Engineer: The target is the bacterial UPF0398 protein OB1025: MKILMVTGYKPMELNIFKEDDSRIQFIKASIEKRVREFLEEGLEWVIISGQMGVELWAADVVMELKEEYPVQLGVFPPFENQDGRWPDALKEKYEELTMTADFFKPIYKGDYQGPYQFRTKDMWLIDKSDACLLLMDEEFPGSTKYFYDTLQKTAKDYPVFTITPQDIDDVVEDLRMQDPHYWD

The starting design is a 70-residue minibinder: DDDDDDDDDKKKVRAILKQVYEDVKKSGEDPEYVAYQILNQSDFISETAFRKLMKLLKVLKKILKLEKKR

Co-folded model of the target and the binder:
């Protein structure tokens, strides 16, 4: 696998409503574990749309992993002003990401015109990648069910690797056992 | 402090629902799908506001079904 798409929930779907929520670092650690495993197996690119939540947290992880691996980051939002109404701090973080990513290109020129732009963006990312890493809770599919709907329509033989709540719990416990103050 | 946050949240929920209604009427897409895409473009809302939004989307979905012609 050479190109990995990463996606998942928006923060509110995880009941994360503050940027200092401790669960964000747990999720990041889980993403890092899986991306490291893929990098050891020859991964070269991570691609995202840059939506808030799991994708931006994954971008943070990839930028840190660049210190150890020649991993590249591609950012492909559905249109040019995806961040237009975001809080200032998040907008600033996103805009910095668009400048520092190895590749950045909106799928559509111009602003939001309709939900079709998000469908095309998902189809494009699936088409250009070898697999998806998806943060998913089967008890609460939320927005992730629409990713699966889109994937089914593509008829692509496309592996989806999941990070579940249990996977996150396992990573947190493993790190705590290695260093009891890791999360302090 | 809390009063200001509540008013902002109510305004955000109303704005999101209005946009969802208009976009669904134009596109014919599922209201919940559209709501998630609008949320992708929105400022943060509180947990209470998000839960209220999700409940109101169920009502909106029913209203939109009643407005459709066969």
């Amino acid at each position: 696998m050479k190109i990995l798409m990463v996606t998942g929930y928006k923060p509110m779907e995880l009941n994360i409503f503050k940027e200092d929520d401790s669960r964000i670092q747990f999720i990041k650690a889980s993403i890092e574990k899986r991306v490291r495993e893929f990098l050891e197996e020859g991964l070269e690119w991570v691609i995202i749309s840059g939506q808030m939540g799991v994708e931006l947290w994954a971008a943070d992880v990839v930028m840190e992993l660049k210190e150890e691996y020649p991993v590249q980051l591609g950012v492909f939002p559905p249109f040019e002003n995806q961040d237009g109404r975001w809080p200032d701090a998040l907008k600033e973080k996103y805009e910095e990401l668009t400048m520092t990513a190895d590749f950045f290109k909106p799928i559509y020129k111009g602003d939001y015109q309709g939900p079709y732009q998000f469908r095309t963006k998902d189809m494009w990312l699936i088409d250009k990648s070898d697999a998806c890493l998806l943060l998913m809770d089967e008890e609460f599919p939320g927005s992730t069910k629409y990713f699966y709907d889109t994937l089914q329509k593509t008829a692509k033989d496309y592996p989806v690797f999941t990070i579940t709540p249990q996977d996150i719990d396992d990573v947190v416990e493993d790190l705590r056992m290695q260093d009891p103050h890791y999360w302090d | 402090d809390d009063d200001d946050d509540d008013d902002d949240d109510k305004k955000k929920v109303r704005a999101i629902l209005k946009q969802v209604y208009e976009d669904v009427k134009k596109s014919g897409e599922d209201p919940e799908y559209v709501a998630y895409q609008i949320l992708n473009q929105s400022d943060f809302i509180s947990e209470t506001a998000f839960r209220k939004l999700m409940k109101l989307l169920k009502v909106l979905k029913k209203i939109l079904k009643l407005e459709k012609k066969r």

How does it sit?

Analyst: Its second helix lays Tyr33, Tyr36, Asn40 and Gln41 across the target, including Tyr112, Pro115, Phe118 and Tyr146. The following loop meets target Arg85 and Pro87, and the third helix reaches target Met12 and Phe17. Residues numbered 23 to 50 here are the binder's, and all others are the target's. Structures and outcomes alike are predicted, not measured.

Engineer: What does Leu39Ser do in the second helix?

Analyst: Leu39 only grazes target Met12 and Met52. Predicted affinity decreases. Serine brushes Lys10 and Met12, and binder Tyr36 loses Gly142 despite new hydrogen bonds nearby. Leucine may support the helix better.

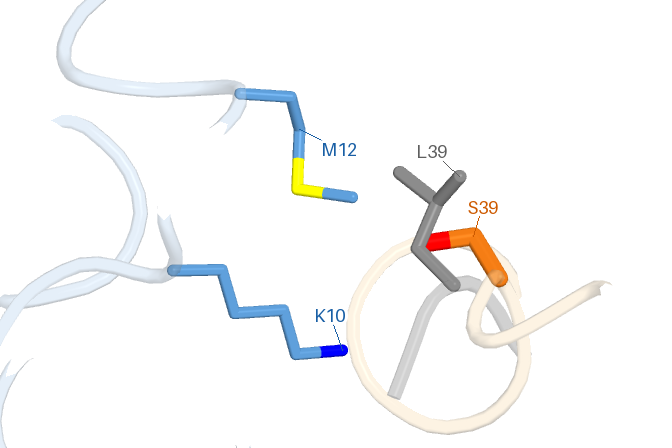
Leu39Ser beside target Lys10 and Met12, with the old side chain gray, the new one orange and target residues blue. The close-ups each come from a single predicted structure, whose polar contacts are dashed; the discussion ignores those that don't recur across predictions.

Engineer: And Leu39Val/Gln41Arg?

Analyst: This also replaces Gln41, which lies against target Phe79, Tyr112 and Phe118. The pair lowers predicted affinity. Valine meets Met12, while arginine keeps the aromatic contacts and forms a salt bridge with Asp111. Repulsion from nearby Arg85 may hurt, but neither mutation is isolated.

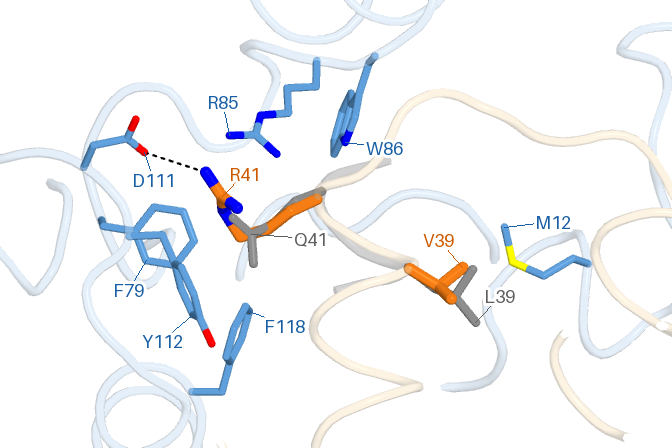
Leu39Val/Gln41Arg among target Met12, Phe79, Arg85, Asp111 and Tyr112.

Engineer: What about Gln37Lys/Phe50Tyr?

Analyst: Gln37, in the second helix, touches target Phe118, and Phe50, in the third, covers Met12 and Phe17. Predicted affinity is essentially unchanged. Both replacements keep those partners, and the starting design remains the current lead.

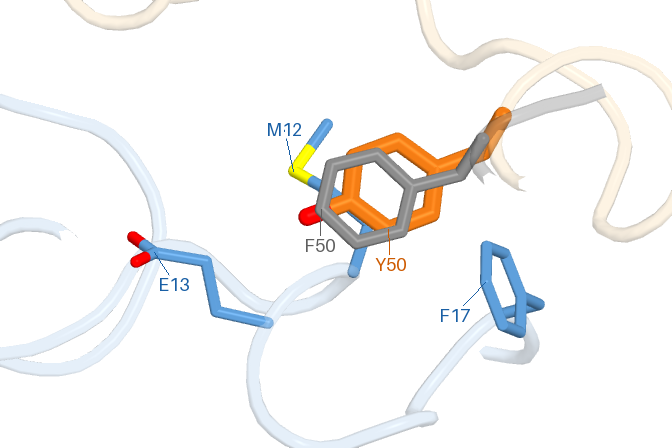
Phe50Tyr beside target Met12, Glu13 and Phe17.

Engineer: How does Phe44Val fare in the loop?

Analyst: Phe44 reaches target Glu19, Met52, Pro87 and Leu90. Predicted affinity holds steady. Valine retains only Pro87, suggesting that the ring's wider reach adds little.

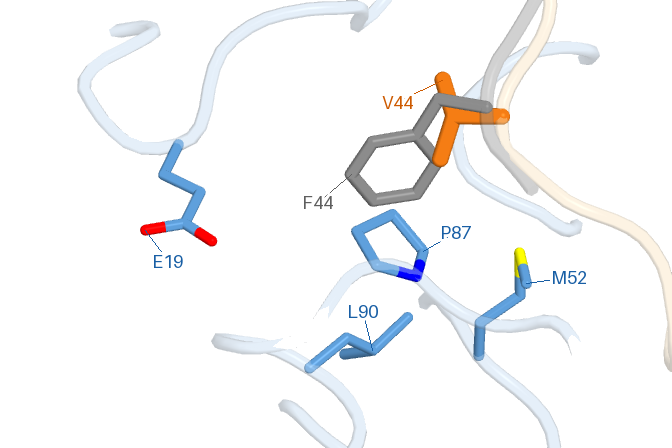
Phe44Val with target Glu19, Met52, Pro87 and Leu90.

Engineer: And Phe50Tyr alone?

Analyst: The original ring rests on target Met12 and Phe17. Predicted affinity increases, making this the current lead. Tyrosine has the same partners, so contacts don't explain the gain. The comparison suggests that Gln37Lys offset it earlier.

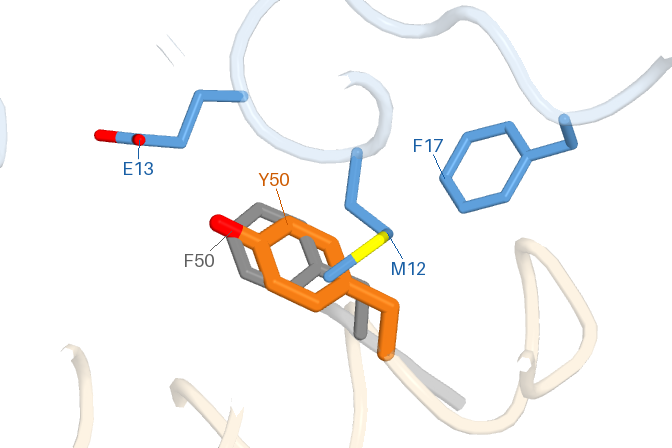
Phe50Tyr with target Met12, Glu13 and Phe17.

Engineer: With Tyr50 carried forward, what does Ser42Asn do?

Analyst: Ser42, in the loop, lightly touches target Met52, Arg85 and Trp86. This step decreases predicted affinity. Asparagine stays just as peripheral, while binder Ile38 loses Tyr112 and Phe44 loses Leu90. The larger side chain may disturb the loop.

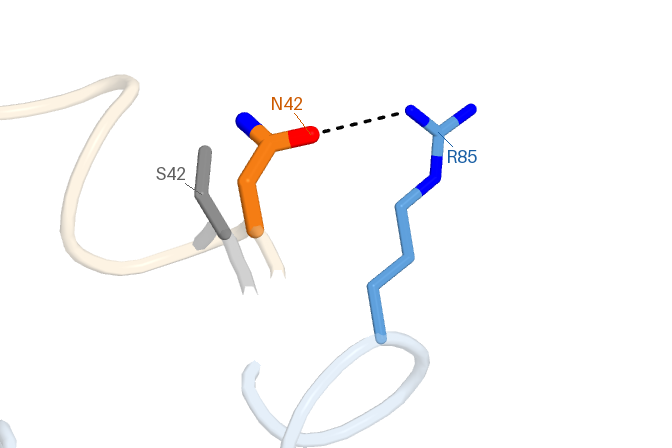
Ser42Asn near target Arg85.

Engineer: And Ser42Ala?

Analyst: It replaces the same lightly engaged serine, and predicted affinity drops. Alanine grazes the same residues, while binder Asp30 loses its packing against target Tyr146. Since larger and smaller replacements both suffer, serine's hydroxyl may help shape the loop.

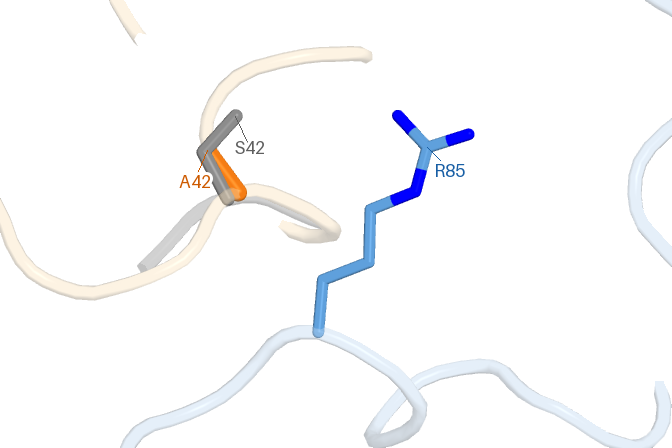
Ser42Ala near target Arg85.

Engineer: What happens with Asp30Lys/Asp43Glu?

Analyst: Both sit in loops. Asp30 hydrogen-bonds to target Tyr146, and Asp43 pairs backbone to backbone with Arg85. Predicted affinity decreases. Glutamate keeps the backbone bond and leans on Arg85, but lysine loses the Tyr146 bond. That loss is a plausible cause, though the two effects cannot be separated.

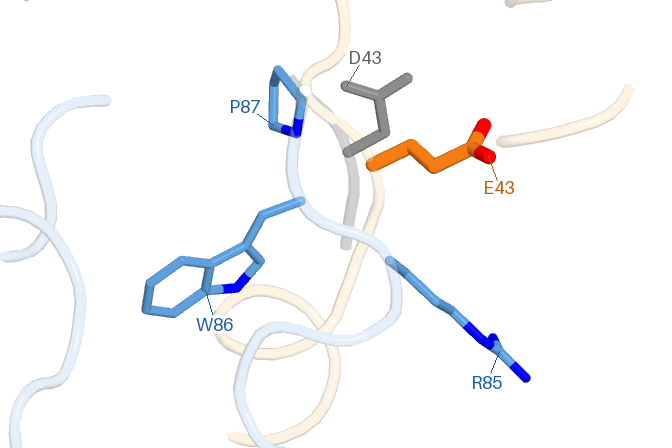
Asp43Glu beside target Arg85, Trp86 and Pro87.

Engineer: How about Phe44Ile?

Analyst: In the current lead, Phe44 contacts target Met52, Pro87 and Leu90. There is no appreciable change in predicted affinity, so phenylalanine stays. Like valine, isoleucine keeps only Pro87, which seems sufficient.

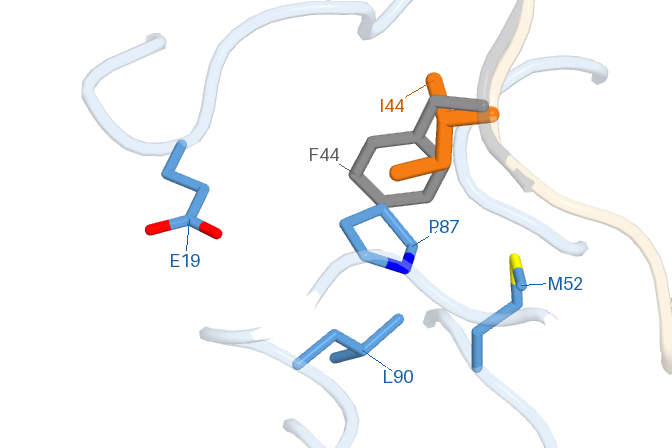
Phe44Ile with target Glu19, Met52, Pro87 and Leu90.

Engineer: And Ser27Leu in the first helix?

Analyst: Ser27 sits against target Pro115. Predicted affinity falls sharply. Leucine still touches Pro115, but binder Asp23 and Ile38 lose their packing with Tyr112, as does Glu32 with Tyr146. The added bulk probably shifts how the helices sit.

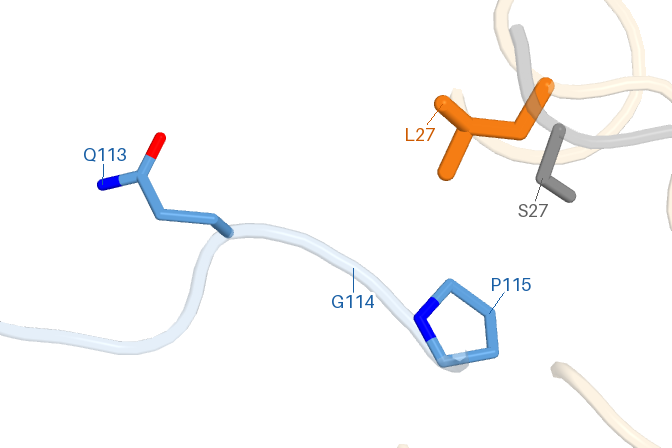
Ser27Leu beside target Gln113, Gly114 and Pro115.

Engineer: What does Tyr33Phe/Gln41Ile do?

Analyst: Tyr33 lies against target Pro115, Arg119 and Tyr146, hydrogen-bonding to the Arg119 backbone. Gln41 meets Phe79, Tyr112 and Phe118. Predicted affinity increases greatly, and both mutations join the current lead.

Phe33 keeps its neighbours, loses the Arg119 bond and gains one from its own backbone to Tyr146. Ile41 contacts Phe79 and Tyr112, and binder Asn40 gains a hydrogen bond to the Met52 backbone. Burying polar groups means stripping away their water, so less polar side chains may suit this ring-rich surface. The credit belongs to the pair.

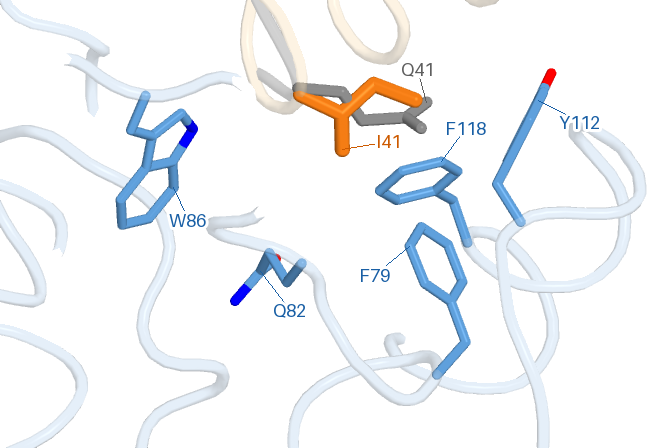
Gln41Ile among target Phe79, Gln82, Trp86, Tyr112 and Phe118.

Engineer: And Asn40Ser/Ile45Leu?

Analyst: Asn40 touches target Gln51 and hydrogen-bonds to Met52, Gln82 and Trp86, while Ile45, in the loop, skims Phe17. Predicted affinity stays about level, and the pair is not kept. Serine retains Gln51 and its backbone bond to Trp86, and leucine still skims Phe17. New contacts from binder Leu39 to Lys10 and Ile41 to Gln82 may compensate for the lost bonds.

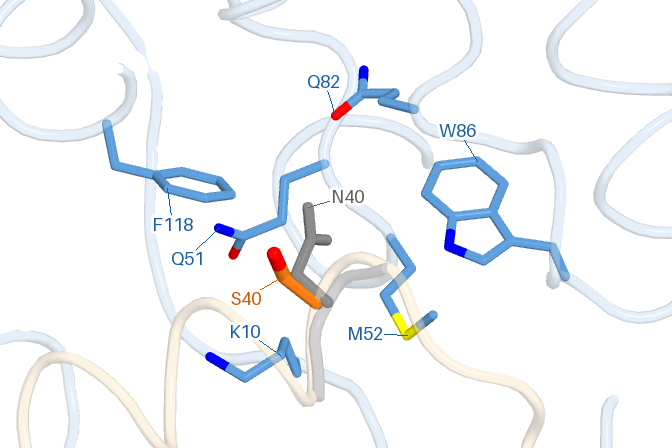
Asn40Ser among target Gln51, Met52, Gln82 and Trp86.

Engineer: What about Asp43Glu/Tyr50Leu?

Analyst: Asp43 makes its backbone bond with target Arg85, and Tyr50 covers Met12 and Phe17. Together the mutations decrease predicted affinity. Glutamate loses that bond this time, and leucine trades Phe17 for Glu13. Binder Phe33 also loses Pro115 and its bond to Tyr146. Any of these could contribute.

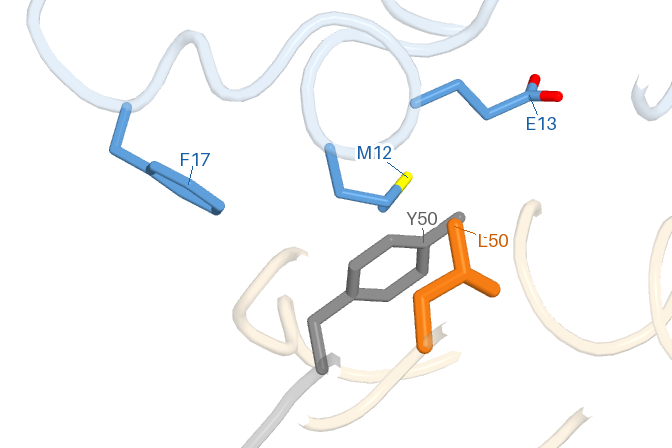
Tyr50Leu beside target Met12, Glu13 and Phe17.

Engineer: How does Phe33Leu/Ile41Val fare?

Analyst: Phe33 spans target Pro115, Arg119 and Tyr146, and Ile41 spans Phe79 and Tyr112. A large decrease in predicted affinity follows. Leucine keeps only Tyr146 and valine only Phe79. Hydrophobic character alone appears insufficient, and reach probably matters at one or both positions.

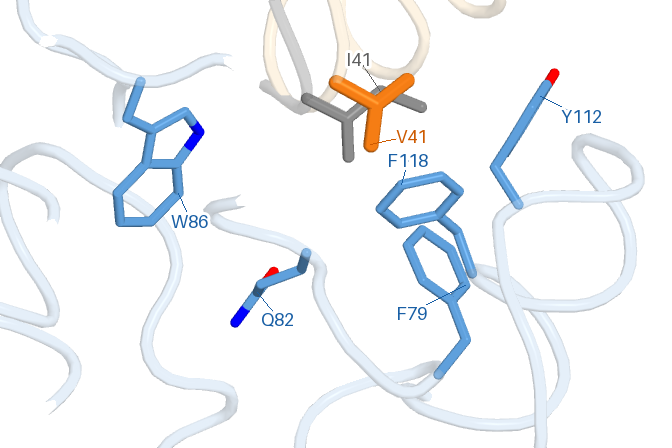
Ile41Val among target Phe79, Trp86, Tyr112 and Phe118.

Engineer: And Ile45Arg/Tyr50Arg?

Analyst: Ile45 brushes target Phe17, while Tyr50 rests on it and on Met12. Predicted affinity decreases steeply. Arg45 touches Pro87 and hydrogen-bonds to the Phe17 backbone. Arg50 bonds to Asn15 and the Met12 backbone but leaves Phe17. The new polar bonds probably cannot repay the lost ring contact and the cost of placing charges on a greasy patch.

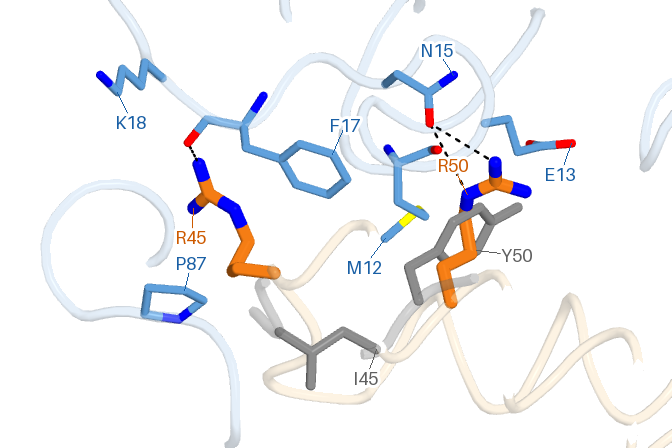
Ile45Arg/Tyr50Arg with target Met12, Asn15, Phe17 and Pro87.

Engineer: What does Ile41Gly/Tyr50Lys do?

Analyst: Ile41 engages target Phe79 and Tyr112, and Tyr50 engages Met12 and Phe17. This step greatly decreases predicted affinity. Glycine merely grazes Met52, and lysine exchanges the ring's packing for hydrogen bonds to Asn15 and the Met12 backbone. Uncovering both hydrophobic patches is the likely cost, and glycine may also loosen the helix.

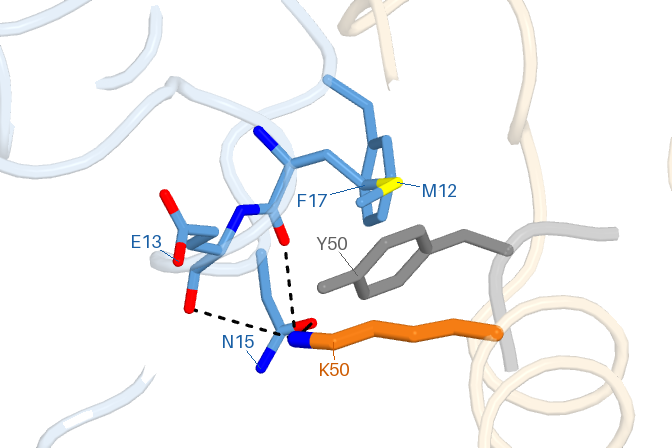
Tyr50Lys beside target Met12, Glu13, Asn15 and Phe17.

Engineer: Which design comes out best overall?

Analyst: The one carrying Tyr33Phe/Gln41Ile/Phe50Tyr, with a confidently modelled interface and far higher predicted affinity than the start: DDDDDDDDDKKKVRAILKQVYEDVKKSGEDPEFVAYQILNISDFISETAYRKLMKLLKVLKKILKLEKKR

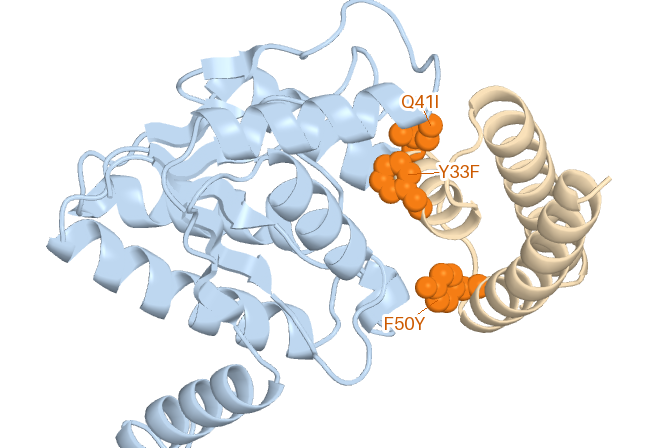
The final complex, with the target pale blue, the binder pale orange and the side chains that differ from the start as orange spheres.

Engineer: So what does this target want from a binder?

Analyst: The predictions favor hydrophobic side chains large enough to span its patches. In the second helix, that means Phe33 against target Pro115, Arg119 and Tyr146, together with Ile41 against Phe79 and Tyr112. In the third, it means tyrosine at 50 over Met12 and Phe17.

Around these, they favor keeping a small Ser27, the lightly engaged Leu39 and Ser42, Asp30's hydrogen bond to target Tyr146, and the backbone bond from position 43 to Arg85. Position 44 tolerates smaller hydrophobic residues. They argue against bulk at 27, shrinking 33 and 41 together, and combinations that put positive charges at 41, 45 or 50, even when these bring new hydrogen bonds or a salt bridge.